User: The target is Exonuclease VII from Caudoviricetes, possibly just one domain of it.
Target sequence: MSTPSYEQSLAELEGIVSTIASGKLTMDELFPAWERALELKKVCKQHLRVAHEKLERVSAEVQG
Starting minibinder sequence: SEEEEEEEEEVEKAIAEIKRLIKEKGINPTRLTKLVSRLMVAVVKEGLGSPRVQKLLAEIEKEAGSPEVVKLIRTMAEGLAQ

Structure prediction before any mutation:
């Protein structure tokens, strides 16, 4: 259960969106794909939050 | 965290409830699935405030005929927009 990289998570999210857009999913396939997309969105947001925190720390060190 | 686990459980419960309501109320799953698919794509690409998202939500409301189904779908769409 390792956390995927930002690039891997974004690529998977885009792939899920493309699959949904194809119109080929059944209801039983669509909602699990939606759930996975929500999880990937959270992972991407976490990566961005961590990056923002690192930039704040570096900025404080340079200015101090 | 405890809040993140609760949110994941709420999404899973919402999905199960949508599936149950679709079957119990006789909603056409093929037509609804196509509309929901278009909604999901529009939310990811354009955000909740998009005219396309609003039109799709209105179409889903007509197709489902169930305020409960629409509420659950809107909740999941809000999760994608964040």
């Amino acid at each position: 259960m390792s956390t995927p990289s930002y690039e891997q998570s974004l690529a998977e999210l885009e792939g899920i969106v493309s699959t949904i857009a194809s119109g080929k999913l059944t209801m039983d396939e669509l909602f699990p794909a939606w759930e996975r997309a929500l999880e990937l969105k959270k992972v991407c947001k976490q990566h961005l939050r961590v990056a923002h925190e690192k930039l704040e720390r570096v900025s404080a060190e340079v200015q101090g | 965290s405890e809040e993140e686990e609760e949110e994941e459980e709420e999404v899973e419960k919402a999905i199960a409830e949508i599936k149950r309501l679709i079957k119990e109320k006789g909603i056409n799953p093929t037509r609804l699935t196509k509309l929901v698919s278009r909604l999901m794509v529009a939310v990811v690409k354009e955000g909740l405030g998009s005219p396309r998202v609003q039109k799709l939500l209105a179409e889903i409301e007509k197709e489902a005929g169930s305020p409960e189904v629409v509420k659950l779908i809107r909740t999941m769409a809000e999760g994608l927009a964040q």

Expert: All structures here are computed, and every binding outcome is judged from those predicted interfaces, not measured.

User: Is the E4A variant predicted to strengthen or weaken binding?

Expert: Neither; predicted binding stays about the same. The starting design has no reliable placement on the target, and the new Ala4 in helix 1 only grazes target Lys42. The mutation is not kept.

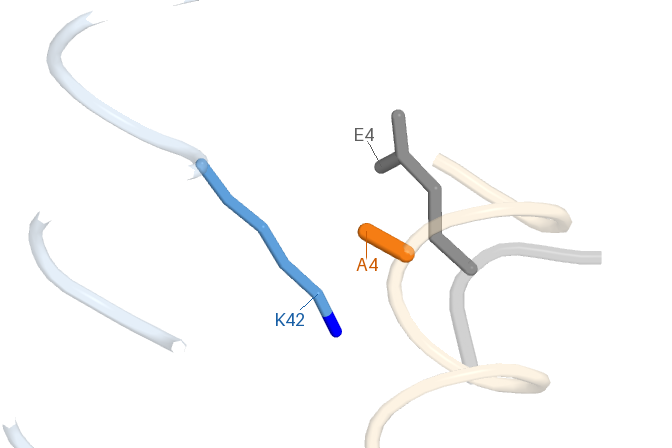
E4A near target Lys42, with the old side chain gray, the new one orange and target residues blue. Only one of the repeated predictions is pictured each time, with dashes for its possible hydrogen bonds; the text follows the consensus of the predictions, so the two can differ.

User: For V36M, which way does predicted binding move?

Expert: Sharply upward. The binder now settles into a defined position, with Met36 in helix 2 packed against target Phe31 and Trp34. Methionine is longer and more flexible than valine, which probably lets it fit against these aromatic rings. This becomes the best design so far.

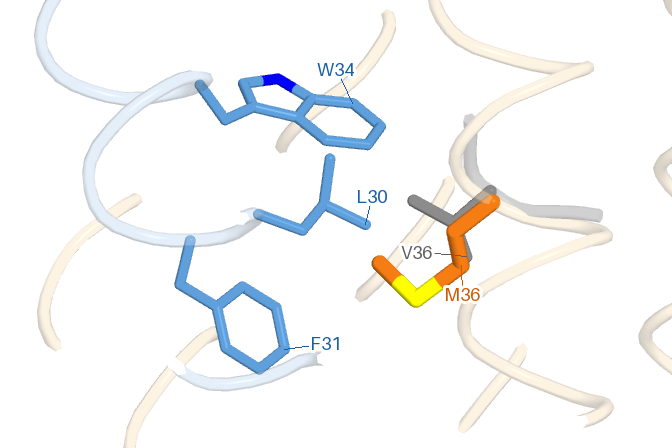
V36M with target Leu30, Phe31 and Trp34.

User: Is I22L/S37Y/L80W predicted to be better than, worse than or the same as the best design so far?

Expert: Far worse, and the binding arrangement becomes uncertain. Beforehand, binder Ile22 rests on target Met27, and binder Ser37 brushes target Ile20 and Leu30. Binder Leu80 packs against target Trp34, Ala37 and Leu38, with a backbone hydrogen bond to Lys41. The two large rings may crowd the interface, but no single mutation can be blamed.

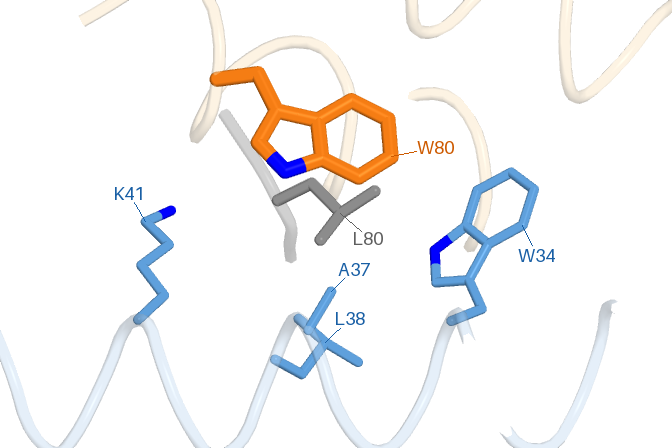
L80W laid onto the earlier design's pose, with target Trp34, Ala37, Leu38 and Lys41.

User: Is predicted binding enhanced by P29A/G79A/Q82N?

Expert: Yes, enhanced, and all three mutations are carried forward. In helix 4, Ala79 packs on target Leu38, which glycine hardly reached, and takes over from Leu80 in making a backbone hydrogen bond to target Lys41. The terminal Asn82 forms one to target Lys45, where glutamine made only slight contact. Ala29, like the proline, just skims target Met27. Alanine may also steady both helices, though the credit cannot be divided.

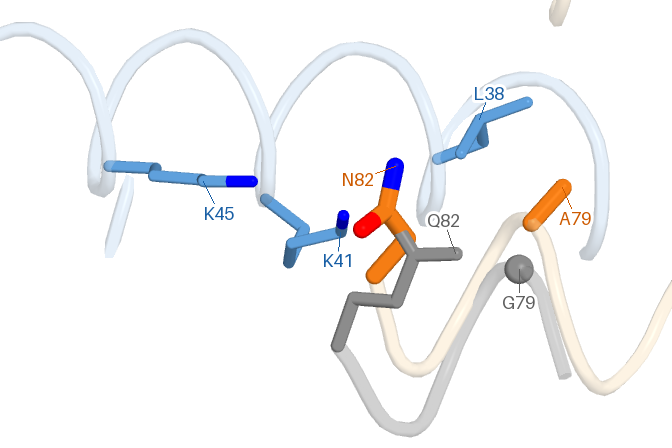
G79A and Q82N with target Leu38, Lys41 and Lys45.

User: Should E12K strengthen or weaken predicted binding?

Expert: Neither. Position 12 in helix 1 only grazes target Glu35 with either charge, which may explain the indifference. Glu12 stays.

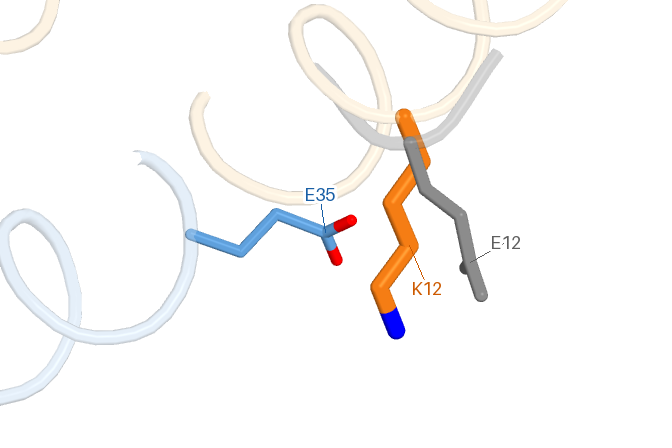
E12K near target Glu35.

User: What direction of change is predicted for K19P/M76F?

Expert: Steeply downward. Pro19 still meets target Phe31, as the lysine did, but proline tends to disrupt a helix. Binder Met76 packs on target Phe31 and Trp34, with a backbone hydrogen bond to the latter; Phe76 loses that bond and trades Phe31 for Leu38. Either mutation could be responsible, and new backbone bonds from binder Leu80 and Ala81 to target Lys41 do not compensate.

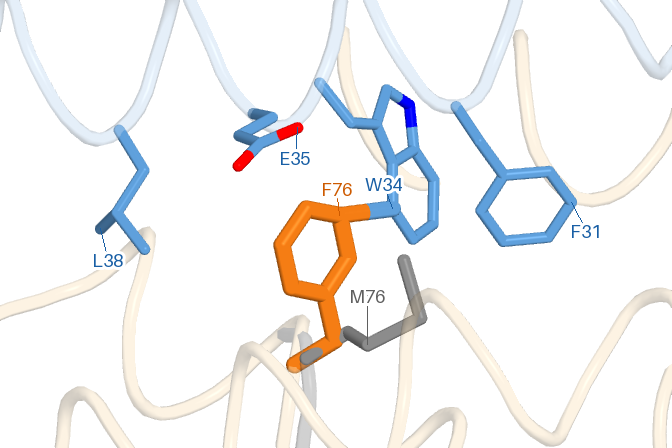
M76F with target Phe31, Trp34, Glu35 and Leu38.

User: How is M40A/V44L predicted to compare with the best design so far?

Expert: Better, so both mutations are kept. In helix 2, Ala40 retains methionine's contact with target Trp34 but gives up Ile20. Leu44 lightly touches target Val17, Ala37 and Lys41, whereas valine packed on Val17. The backbone bond to target Lys41 returns from binder Ala79 to Leu80. These contacts do not clearly explain the gain; perhaps less bulk at position 40 lets the helices seat more comfortably.

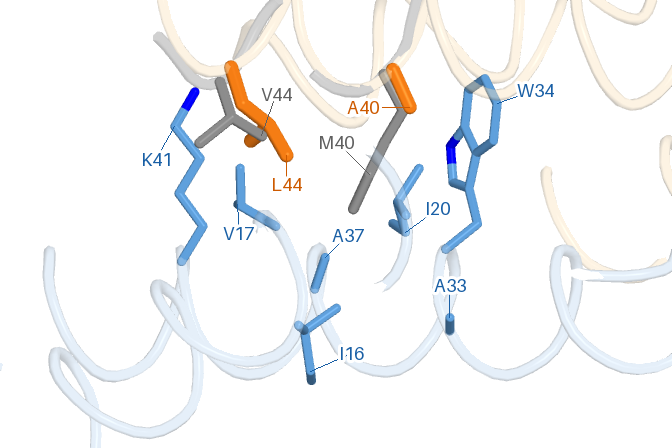
M40A and V44L with target residues including Val17, Ile20, Trp34, Ala37 and Lys41.

User: Does E4Q/E7D/E12A enhance predicted binding?

Expert: No, it is essentially unaltered. Gln4 still lies against target Lys42 but loses the backbone hydrogen bond, Asp7 preserves the salt bridge to that lysine, and Ala12 remains marginal to target Glu35. Packing on target Leu38 is gained by binder Glu8 and lost by Ala79. These small trades may cancel, and none is kept.

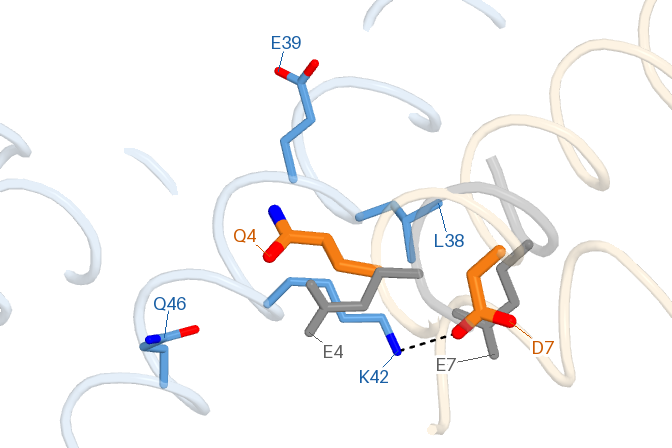
E4Q and E7D with target Leu38, Glu39, Lys42 and Gln46.

User: Is T33G/M36V/N82G expected to strengthen or weaken binding?

Expert: To weaken it. Binder Thr33 packs on target Thr26, Met27 and Leu30, while glycine only skims the last two. Val36 keeps target Trp34 but exchanges Phe31 for Leu30, and Gly82 retains the backbone bond to target Lys45. Binder Ile18 picks up Phe31, while Ile22 loses Met27. Thinner packing from helix 2 is a plausible cause, consistent with the earlier gain from V36M.

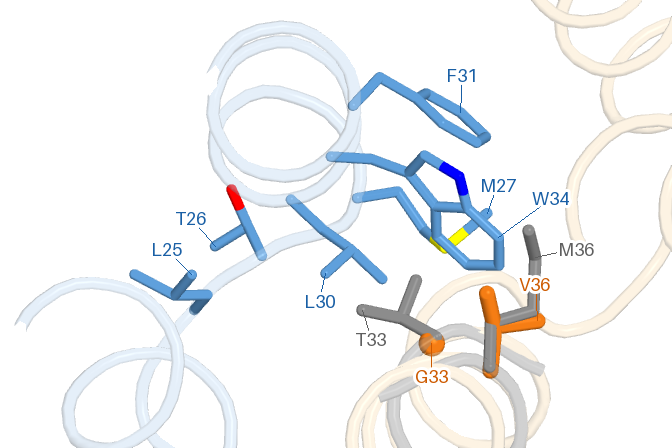
T33G and M36V with target residues including Thr26, Met27, Leu30, Phe31 and Trp34.

User: Which way does E12K/K13E/V53A shift predicted binding?

Expert: There is no real shift. Lys12 now forms a salt bridge with target Glu35, while binder positions 13 and 53 have no steady target contact before or after. The charge pair may be too exposed to water to add much. The best design so far stands.

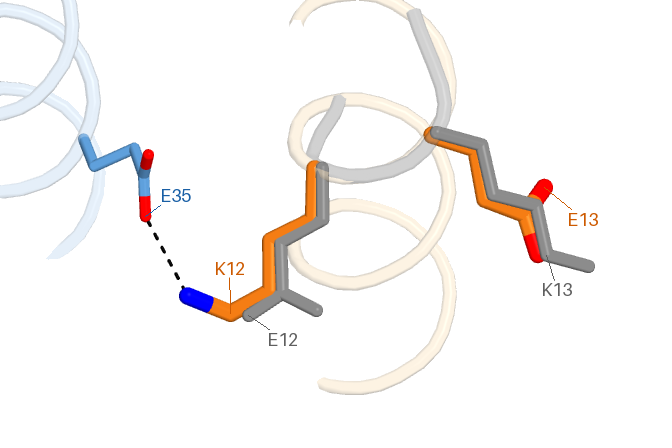
E12K and K13E with target Glu35.

User: Does E4D/E12K come out better, worse or the same in the predictions?

Expert: About the same, so it is set aside. Asp4 keeps glutamate's packing and backbone bond with target Lys42 and adds a salt bridge, while Lys12 again pairs with target Glu35. Extra charge pairs along helix 1 seem to offer little.

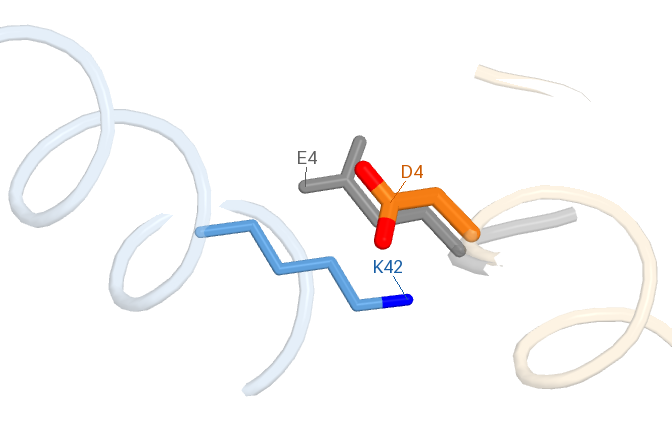
E4D beside target Lys42.

User: Is binding predicted to be enhanced by E8F/E12K?

Expert: No, essentially unchanged, and neither mutation is kept. Phe8 replaces a salt bridge to target Lys42 with packing on target Leu38 and Glu39. Binder Glu4 loses its backbone bond to Lys42, and Lys12 only brushes target Glu35. The new packing may just offset the lost polar contacts.

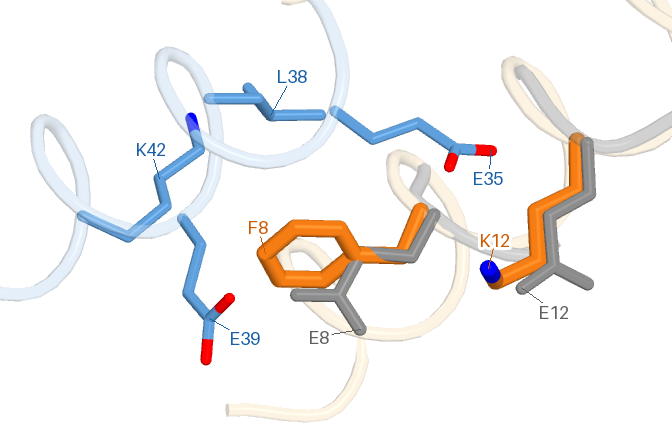
E8F and E12K with target Glu35, Leu38, Glu39 and Lys42.

User: Would T33I/M36W/L80D strengthen or weaken modelled binding?

Expert: It weakens it greatly, and the binder shifts on the target. Ile33 keeps only target Met27 of threonine's three partners, while Trp36 spreads over target Met27, Leu30, Phe31 and Trp34. Asp80 forms a salt bridge with target Lys41 but loses leucine's packing on Trp34 and Ala37. Binder Glu4 and Glu8 also lose their hold on target Lys42. Extra bulk at 36 and a charge on a nonpolar patch are both plausible causes.

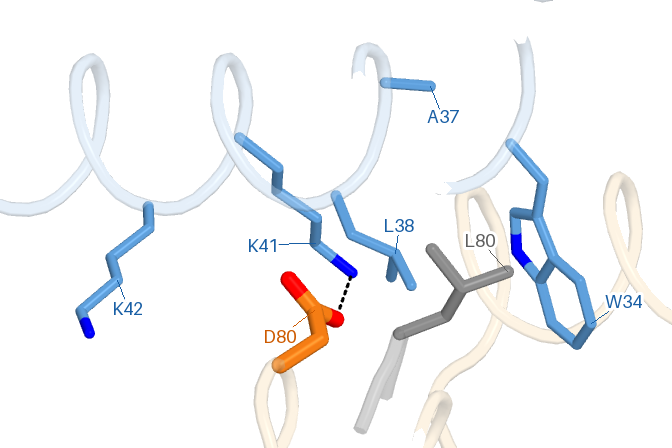
L80D with target Trp34, Ala37, Leu38, Lys41 and Lys42.

User: For S37Y, what is the predicted direction?

Expert: Strongly downward. Where serine lightly touches target Ile20 and Leu30, Tyr37 presses against both and against Gly23. Binder Leu39 gains contact with target Trp34, but binder Val41 comes away from target Val17. The ring probably wedges helix 2 out of its seat, and may have contributed to the earlier drop with I22L/S37Y/L80W.

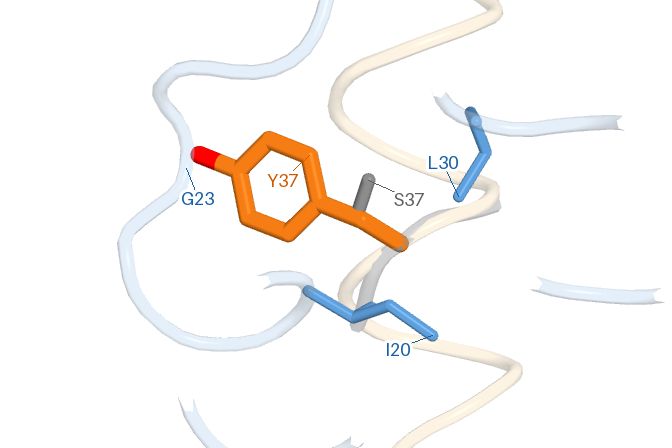
S37Y with target Ile20, Gly23 and Leu30.

User: Is K13E predicted to be better, worse or the same?

Expert: About the same. Neither side chain at this helix 1 position makes steady contact with the target, so the charge reversal probably goes unfelt. Lys13 stays.

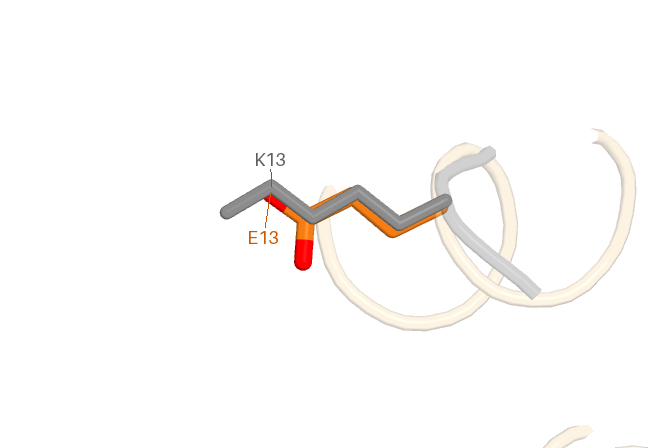
K13E, with no target residue close enough to be drawn.

User: Does E8F/R74V enhance computed binding?

Expert: No, it is essentially unaltered. Phe8 again swaps the salt bridge to target Lys42 for packing on Leu38 and Glu39, and binder Glu4 again loses its backbone bond. Position 74 in helix 4 has no lasting target contact as arginine or valine. Neither mutation is adopted.

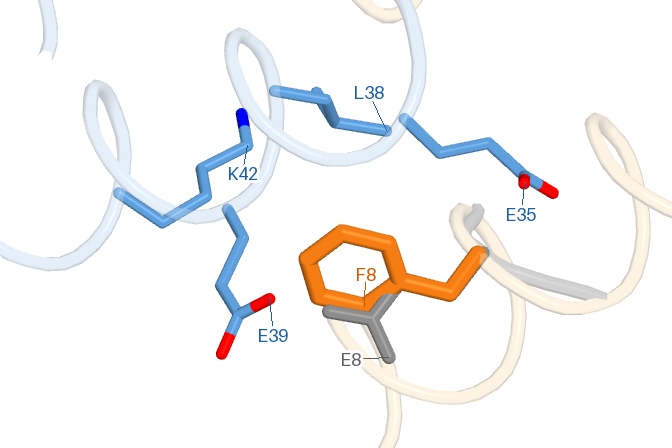
E8F with target Glu35, Leu38, Glu39 and Lys42.

User: Is A29Y/S37M/L44D predicted to strengthen or weaken binding?

Expert: To weaken it. Tyr29 packs on target Met27, which alanine only skims. Met37 reaches well beyond serine, to lie against target Ile20, Gly23, Leu25 and Leu30. Asp44 turns leucine's light contacts into packing on target Val17 and a salt bridge with Lys41. However, binder Val41 loses target Val17, and binder Leu80 loses target Leu38. The resemblance to S37Y suggests crowding at 37, though that mutation is not isolated here.

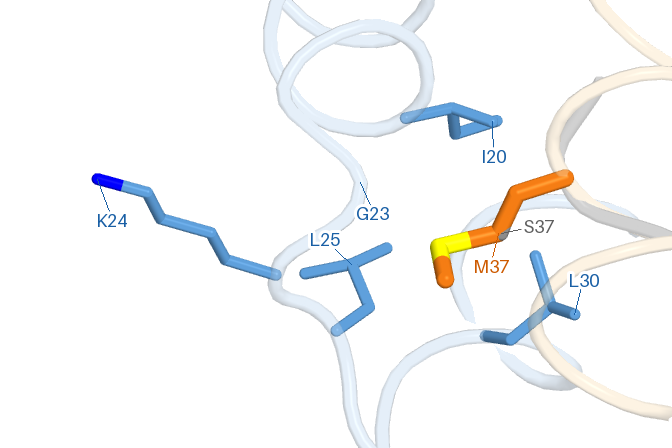
S37M with target Ile20, Gly23, Lys24, Leu25 and Leu30.

User: In which direction does V53A/L80F take predicted binding?

Expert: Downward. Phe80 keeps leucine's contacts with target Trp34, Ala37, Leu38 and Lys41, so the contacts do not explain the loss. Position 53 in helix 3 has no steady target contact, and V53A appeared earlier in a neutral variant. That points tentatively to a poorer fit of the rigid ring at 80.

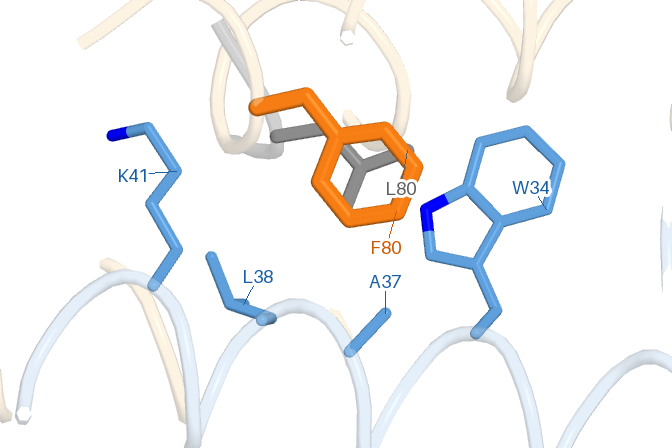
L80F with target Trp34, Ala37, Leu38 and Lys41.

User: Is E4D predicted to be better, worse or the same against the best design so far?

Expert: About the same. Asp4 makes the same packing contact and backbone bond with target Lys42 as glutamate, so the shorter side chain seems to matter little. Glu4 stays.

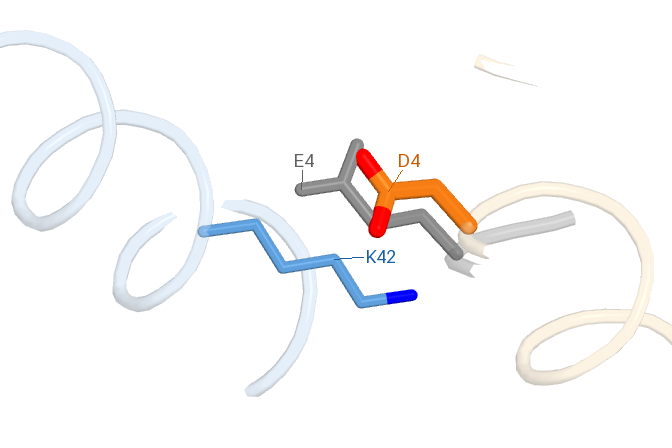
E4D with target Lys42.

User: Which design is best overall, and what does this target want from a binder?

Expert: The best carries P29A/V36M/M40A/V44L/G79A/Q82N. Its predicted binding is far better than the start's, and its interface is confidently modelled.
Final sequence: SEEEEEEEEEVEKAIAEIKRLIKEKGINATRLTKLMSRLAVAVLKEGLGSPRVQKLLAEIEKEAGSPEVVKLIRTMAEALAN

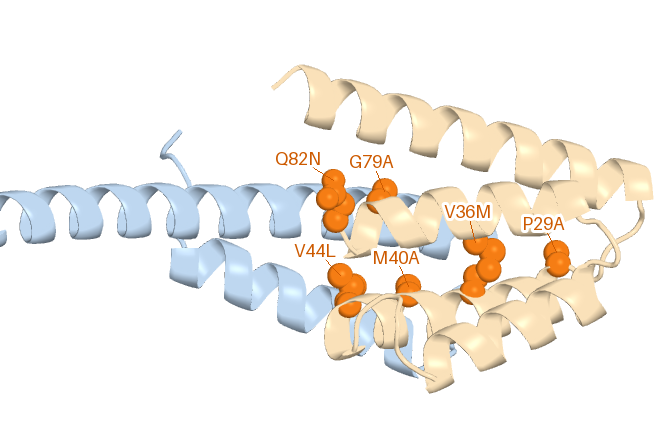
The final complex, with the target pale blue, the binder pale orange and side chains that differ from the start as orange spheres.

The predictions favor nonpolar side chains of moderate size around target Phe31 and Trp34. Binder Met36 has the clearest support, with Met76, Ile15 and a small Ala40 alongside it. Binder Leu80 and Ala79 continue that surface toward target Leu38. Further along, binder Ile22 and Thr33 cover target Met27, and binder Val41 rests on target Val17, Ile20 and Ala21.

Polar contacts line the edges. Binder Lys19 pairs with target Asp28, binder residues 80 to 82 make backbone hydrogen bonds to target Lys41 and Lys45, and binder Glu4, Glu7 and Glu8 surround target Lys42. That acidic group tolerates substitutions, and added salt bridges at positions 4 and 12 bring no predicted gain.

The predictions favor keeping binder position 37 small, and argue most directly against tyrosine there. On evidence from combined mutations, they also disfavor an aromatic or charged residue at 80, glycine at 33, tryptophan at 36, proline at 19 and phenylalanine at 76. A close fit appears to matter more than simply touching more of the target.